Editing a minibinder against TsaE

The target is the bacterial tRNA threonylcarbamoyladenosine biosynthesis protein TsaE.

Target sequence: MEITTHSTQETKEFANKIAKGISLGMIIALYGDLGSGKTTFTRFLVEALGEKGRVQSPTFVIARKYGHINHVDLYRLSTEQEVEDLGFKDMVEDKESITIVEWPDLAEKLLPKDTLRIYFEYIDESSRRIKL

Starting binder: SYSNMKKLYEKRFTHTNDEGDSHDYDLRIYERGSFLFVVLQLVSDPSVEPSIAVLKPAPVPELKEIIENWLKENGVVYTLDLEELLKAMAQ

Structure prediction before any mutation:
């Protein structure tokens, strides 16, 4: 499936739609560079699945767990050992959790085959492409 | 499953929410590898899953601010004592 969004509100509406199809035990992997709309979508998705909006922390926050939601950002990690020390494998194996991972490349070998993969692209100032 | 990690900090405190309900929380900080695991547990209802933040180390004043902001994300207002946190991070 592929869509083009023309505003932040359209990104929010799409995140809400995706959230309705997510259940416990699912893994969502998010791919996209800075400016691609990934971070905006992720915030809306986490809000739709949880109780509150994500606070953008300084560069030191790698993972958060709220209720059944694990939210992981691997951007700052450099090694598979760090992914292991984070406990990422336990998160993805937990059938009572939903795990959302940004920048998933370093952890790719740990992702199940049925991982929902969402790709984000910059088109222009107001437009983004989302593919899944 | 934090029992096999090095515990650096533990504090029990009471928070009264906007509705006037008071709850006791445990705030714990563990270390594994290059990460700090900050765990917030509701004491009165252990069936509630703890909230967890996983952090890279930072200068202690910045770490204090990061943890306090994260507590607010969880609907909890608590001010950490800087000297207690400095002592905990120095061990």
């Amino acid at each position: 499936m592929e869509i083009t969004t023309h505003s932040t509100q359209e990104t929010k509406e799409f995140a809400n739609k995706i959230a309705k199809g997510i259940s416990l035990g699912m893994i969502i992997a998010l791919y996209g560079d800075l400016g691609s709309g990934k971070t905006t979508f992720t915030r809306f998705l986490v809000e739709a699945l949880g109780e509150k909006g994500r606070v953008q922390s300084p560069t030191f926050v790698i993972a958060r767990k709220y209720g059944h939601i694990n939210h992981v950002d691997l951007y700052r990690l450099s090694t598979e050992q760090e992914v292991e020390d984070l406990g990422f494998k336990d998160m993805v194996e937990d059938k009572e959790s939903i795990t959302i991972v940004e920048w998933p490349d370093l952890a790719e070998k740990l992702l199940p085959k049925d991982t929902l993969r969402i790709y984000f692209e910059y088109i222009d100032e107001s437009s983004r492409r989302i593919k899944l | 499953s934090y029992s096999n990690m090095k515990k650096l900090y533990e504090k029990r405190f009471t928070h009264t929410n906007d509705e006037g309900d008071s709850h006791d929380y445990d705030l714990r900080i563990y270390e594994r590898g290059s990460f700090l695991f900050v765990v917030l547990q509701l004491v009165s209802d252990p069936s509630v899953e703890p909230s967890i933040a996983v952090l890279k180390p930072a200068p202690v004043p910045e770490l204090k601010e990061i943890i306090e902001n994260w507590l607010k994300e969880n609907g909890v207002v608590y001010t950490l004592d800087l000297e207690e946190l400095l002592k905990a991070m120095a061990q």

All structures and binding effects here are computed predictions, not laboratory measurements.

Trial 1. With Asp26Tyr and Lys87Ala, does the binder hold the target more tightly or more loosely than the starting design, our first incumbent?

Result: Neither; predicted binding is about the same, so the incumbent stays. Binder positions 26, in strand 2, and 87, in helix 2, make no lasting contact with the target before or after.

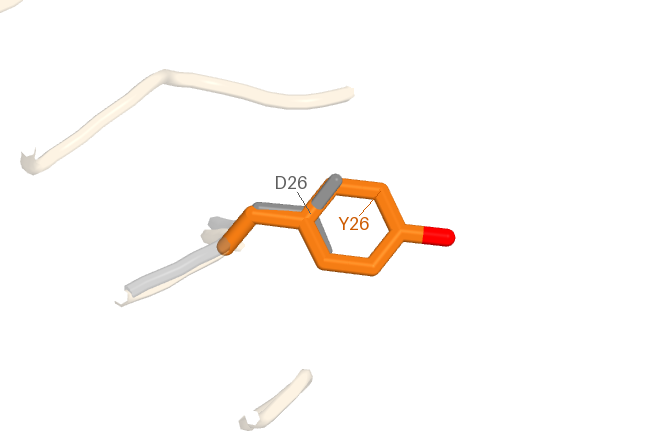
Asp26Tyr, with no target residue near enough to draw; close-ups show old side chains gray, new ones orange and target residues blue. Here and below, any dashes link polar atoms that lie close in one sampled model; the discussion ignores those that don't recur across predictions.

Trial 2. Do Ala58Val and Trp70Leu improve binding?

Result: Yes, a predicted improvement, and both are carried forward. Loop residue 58 still rests against target Phe60, now with more nonpolar surface. In helix 1, residue 70 trades packing and a hydrogen bond with target Tyr66 for packing against target Arg64, while binder Ile66 leaves Phe60. Valine may cover the Phe60 ring better, but either edit could be responsible.

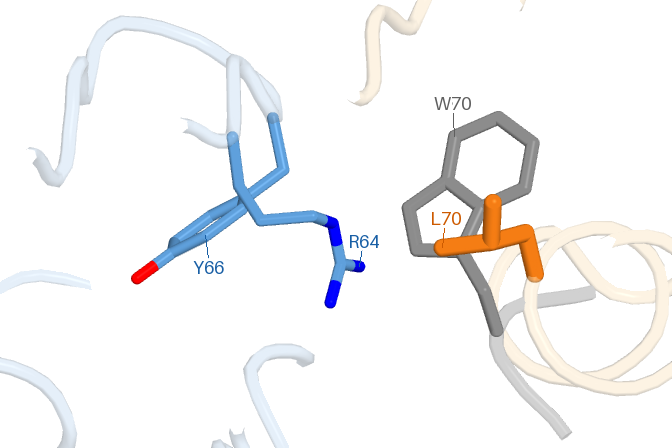
Trp70Leu with target Arg64 and Tyr66.

Trial 3. How do Arg32Lys and Val54Leu affect recognition of the target?

Result: Predicted recognition suffers greatly, and both are discarded. In strand 2, Arg32 hydrogen-bonds to the backbone of target Asp85, which the shorter lysine only grazes. In strand 4, Leu54 keeps valine's backbone bonds to target Ile62 and Ala63 and its packing on Ala63 and Leu86. The lost arginine bond is the likelier cause, though leucine may also fit poorly.

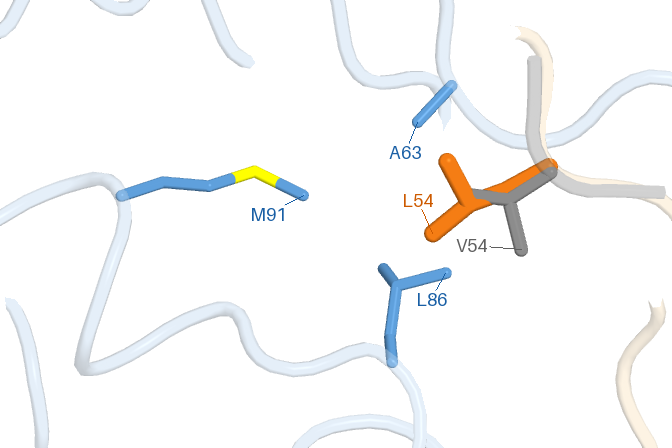
Val54Leu with target Ala63, Leu86 and Met91.

Trial 4. Do Val54Met and Lys56Tyr favour binding or disfavour it?

Result: Neither, the prediction suggests, and the incumbent stands. Met54 keeps valine's contacts and also reaches target Met91, so a longer, flexible side chain seems to fit. Loop residue 56 exchanges a salt bridge to target Glu82 and a backbone bond to Phe60 for hydrogen bonds to target Glu82 and the Arg76 backbone. Gains and losses may cancel.

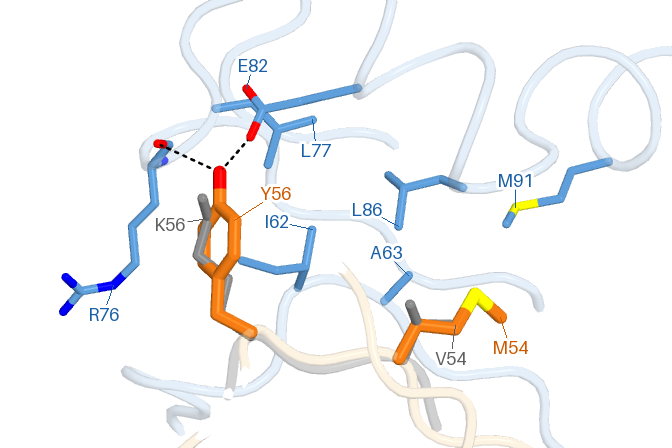
Val54Met and Lys56Tyr with target residues including Arg76, Glu82 and Met91.

Trial 5. Is binding tighter or looser with Phe35Thr, Phe37Asn and Val58Met?

Result: Far looser, as modelled; none is kept. In strand 3, Phe35 lies against target Ile62, Leu77, Glu82, Asp85 and Leu86, and Phe37 against Leu86. The small polar replacements give up nearly all of this, probably leaving a hydrophobic patch uncovered. Binder Lys56 also loses its salt bridge, while Met58 still meets target Phe60.

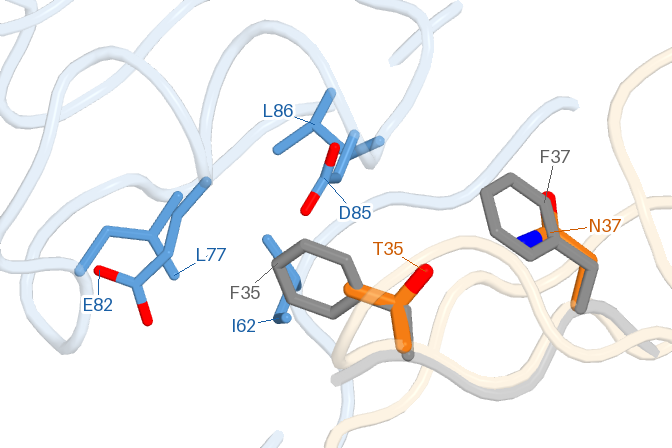
Phe35Thr and Phe37Asn with target Ile62, Leu77, Glu82, Asp85 and Leu86.

Trial 6. Is the variant with Glu49Arg and Ile67Ala an improvement?

Result: Yes, predicted binding improves, and it becomes the incumbent. Loop residue Glu49 only brushes target Lys65, and neither new side chain holds a steady contact, so the effect seems indirect. Strand 4 shifts its pairing: the backbone bond to target Lys65 passes from binder Ile52 to Ser51, and that to target Ile62 from binder Val54 to Ala53. Ile52 now sits against target Val61. The contacts do not show which edit causes this.

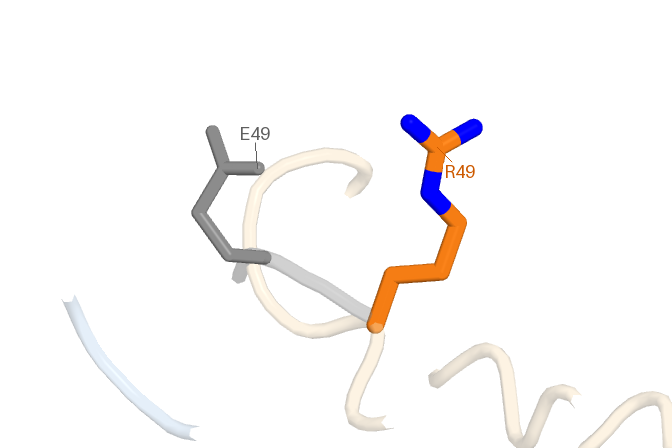
Glu49Arg, with the old binder laid onto the new pose and no target residue near enough to draw.

Trial 7. What do Leu8Lys and Val58Ile do to recognition?

Result: Computed recognition looks essentially the same, so neither is adopted. Position 8, in strand 1, has no stable target contact either way. Ile58 meets target Phe60 as valine does. Binder Leu55 loses touch with target Leu77, and binder Ile66 with target Val61, at no evident net cost.

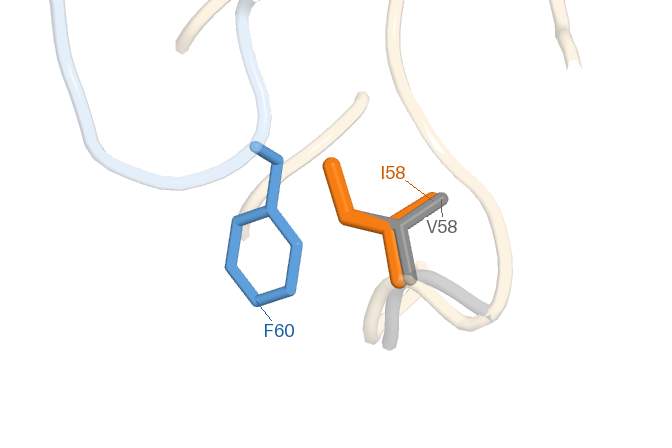
Val58Ile with target Phe60.

Trial 8. Is binding favoured or disfavoured by Ser34His and Leu55Phe?

Result: Neither, by prediction; the incumbent remains. Loop residue 34 loses its faint contact with target Glu82 and Asp85. In strand 4, Leu55 bonds to the backbone of target Phe60 and lies against Ile62 and Leu77, whereas Phe55 lies against target Val61. The pose shifts and strand pairing is lost, perhaps offset by binder Arg49 reaching target Gly67, His68 and Asp94.

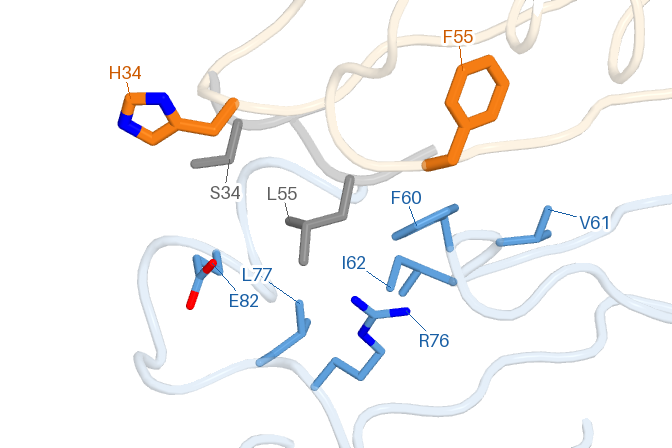
Leu55Phe and Ser34His with target residues including Phe60, Val61, Ile62 and Leu77.

Trial 9. Do Glu62Thr, Ala67Ile and Gly75Asp improve on the incumbent?

Result: Yes, binding is predicted to improve, and all three are carried forward. In helix 1, Thr62 keeps glutamate's contact with target Phe60 without placing a charge beside the ring, and the restored Ile67 makes no steady contact. Loop residue Asp75 adds a salt bridge to target Lys52. Binder Ile66 regains Phe60, while binder Ala53 stops packing against target Ala63. No single edit can claim the gain.

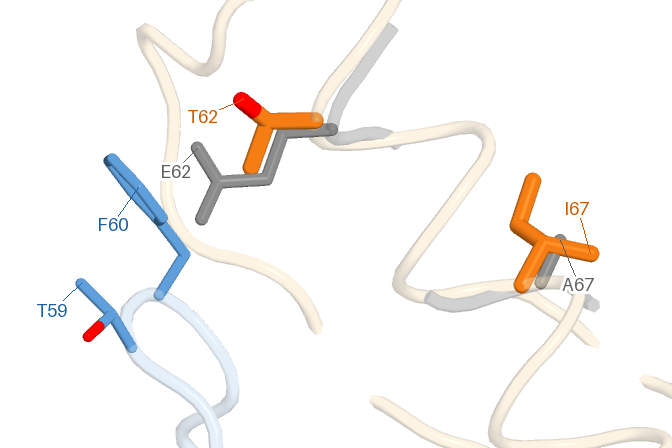
Glu62Thr and Ala67Ile with target Thr59 and Phe60.

Trial 10. How does recognition respond to Pro50Tyr and Pro59Thr?

Result: Modelled recognition suffers, so both loop prolines stay. Tyr50, like proline, only skims target Lys65. Thr59 loses proline's contact with target Phe60, and binder Ile66 comes away from target Val61. Less packing and more flexible loops could both contribute.

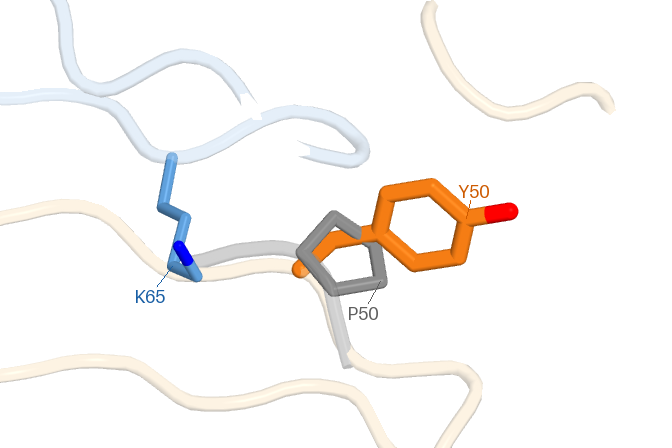
Pro50Tyr with target Lys65.

Trial 11. Do Pro50Trp, Leu55Val and Pro57Met work for binding or against it?

Result: Against it, in the prediction, and all are dropped. The shorter Val55 keeps its backbone bond and touches target Phe60 and Ile62, but no longer reaches Leu77. Trp50 gains nothing at target Lys65, Met57 loses a faint contact with target Phe60, and binder Ile66 leaves that ring too. Either the shorter reach or the missing prolines may explain the decline.

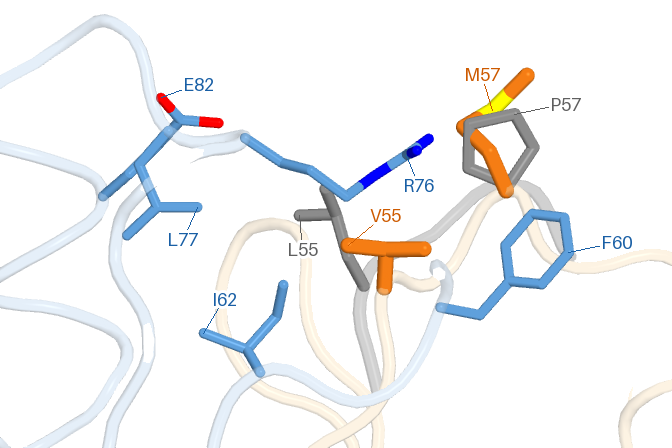
Leu55Val and Pro57Met with target residues including Phe60, Ile62 and Leu77.

Trial 12. Do Phe35Ala and Phe37Leu tighten or loosen binding?

Result: They are predicted to loosen it greatly and are set aside. Ala35 merely grazes target Asp85, and Leu37 loses target Leu86. The pose shifts, with binder Arg32 and Ser34 gaining contacts to Asp85 while binder Ser51 and Ile52 lose theirs along the target strand. Both replacements are nonpolar, so together with trial 5 this suggests that the patch needs size and shape as well as hydrophobicity.

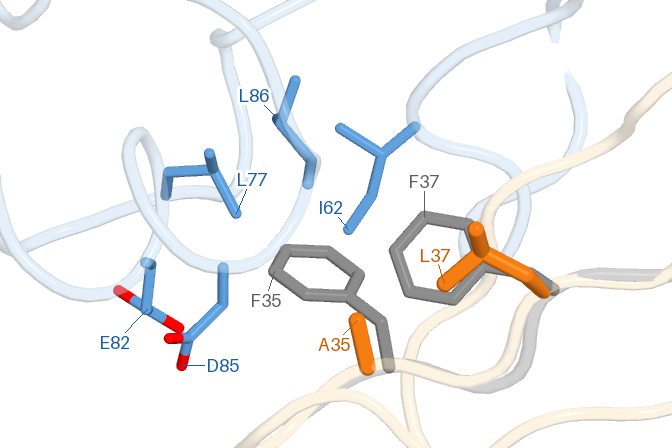
Phe35Ala and Phe37Leu with target Ile62, Leu77, Glu82, Asp85 and Leu86.

Trial 13. Do Ser51His and Ile52Pro amount to an improvement?

Result: No, a large predicted regression; the incumbent holds. Position 51 loses its backbone bond to target Lys65, and residue 52 moves from target Val61 and Arg64 to Lys65. Binder Ala53 loses its backbone pairing, though Val54 picks up target Ile62, and binder Arg49 nears the like charge of Lys65. Proline lacks an amide hydrogen and suits strands poorly, so it plausibly distorts this edge.

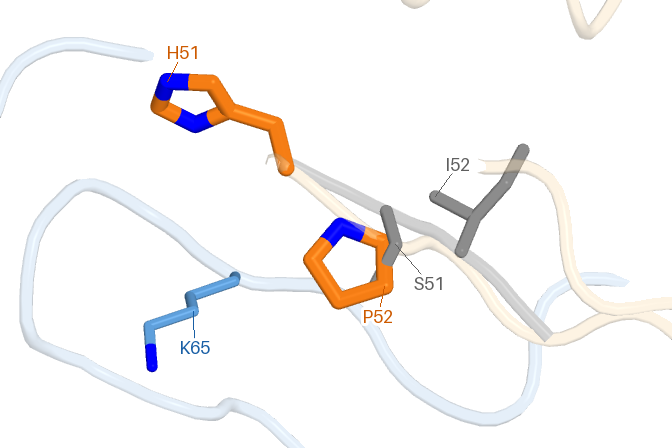
Ile52Pro and Ser51His with target Lys65, the old binder laid onto the new pose.

Trial 14. What is the effect of Ser51Gln and Ile52Leu on recognition?

Result: Predicted recognition is about unchanged, and neither is retained. Gln51 preserves the backbone bond to target Lys65 and adds packing there. Leu52 keeps target Arg64 but not Val61. Set beside trial 13, this suggests that intact pairing matters more here than the exact side chains.

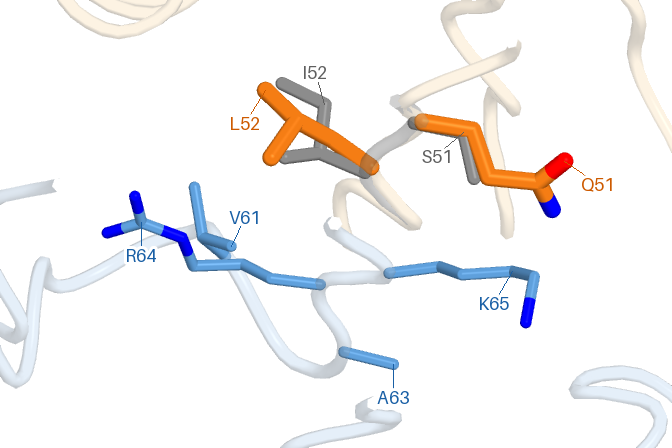
Ser51Gln and Ile52Leu with target Val61, Ala63, Arg64 and Lys65.

Trial 15. Do Ser51Met, Val58Ile and Asp75Gly favour binding or disfavour it?

Result: Neither, as computed, so the incumbent continues. Met51 keeps the backbone bond and leans on target Lys65, while Ile58 stays on target Phe60. Binder Ala53 regains packing on target Ala63, and binder Ile66 leaves Phe60. Gly75 gives up the salt bridge to target Lys52, which therefore seems either dispensable or compensated for.

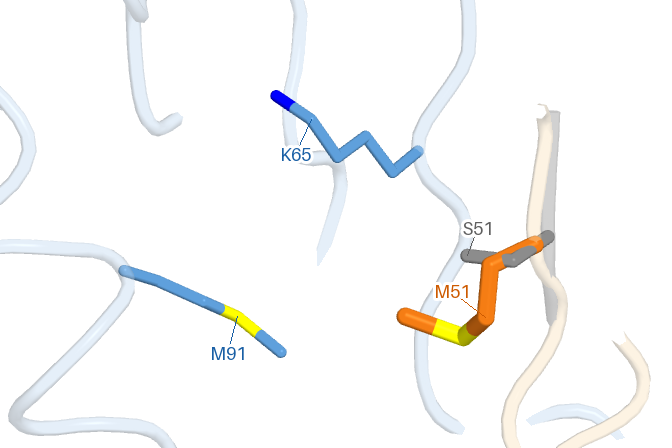
Ser51Met with target Lys65 and Met91.

Trial 16. Does the variant with Phe35Trp, Ile66Asn and Asp75Ser bind more tightly or more loosely?

Result: Much more loosely, by prediction, and it is not kept. Trp35 retains phenylalanine's partners and adds a hydrogen bond to the backbone of target Glu82. Polar Asn66 touches target Pro58 and Phe60 but loses Val61, and Ser75 loses the salt bridge. The pose shifts, giving binder Arg49 new polar contacts but pulling Ser51 and Ile52 from their partners. Given trial 15, tryptophan's bulk or asparagine's polarity is a likelier cause than the missing bridge.

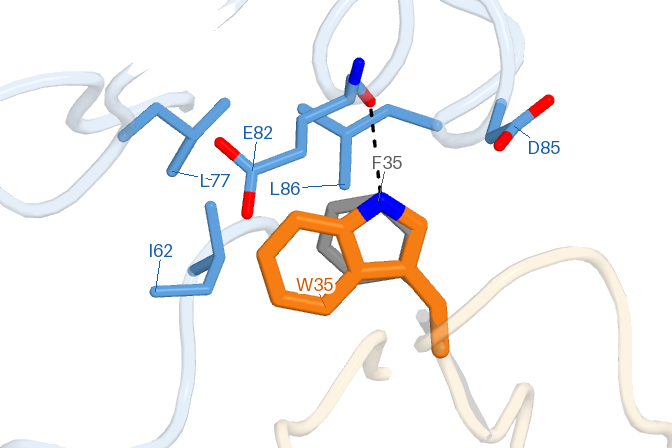
Phe35Trp with target Ile62, Leu77, Glu82, Asp85 and Leu86.

The best design is the incumbent from trial 9, predicted to bind far better than the start, with a confidently modelled interface. It carries Glu49Arg, Ala58Val, Glu62Thr, Trp70Leu and Gly75Asp, with position 67 back to isoleucine.

Final binder: SYSNMKKLYEKRFTHTNDEGDSHDYDLRIYERGSFLFVVLQLVSDPSVRPSIAVLKPVPVPTLKEIIENLLKENDVVYTLDLEELLKAMAQ

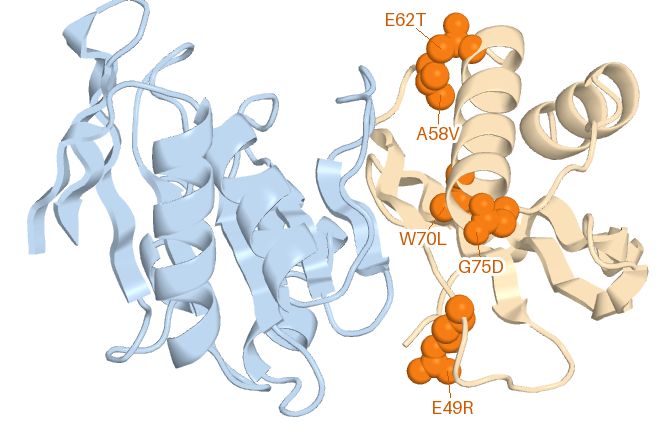
The final complex, with the target pale blue, the binder pale orange and side chains that differ from the start as orange spheres.

Against this target, the predictions favour covering the hydrophobic patch of Ile62, Leu77 and Leu86 with binder Phe35, Phe37 and Leu55, alongside binder Arg32 bonding to the backbone of target Asp85. They also favour a regular strand edge, with binder positions 51, 53 and 55 pairing along target Phe60 to Lys65. Serine, glutamine or methionine can serve at 51, and isoleucine or leucine at 52.

Around target Phe60 and Val61, they favour uncharged, largely nonpolar side chains: binder Val54, Pro59, Thr62, Ile66, and valine or isoleucine at 58. Acidic binder residues at 73 and 75 pair with target Arg64 and Lys52, though the latter bridge appears replaceable. The changes to avoid, each tested only alongside others, are shrinking the two phenylalanines, shortening Arg32 or Leu55, putting proline in the pairing strand, replacing the loop prolines, and combining a bulkier residue 35 with a polar residue 66.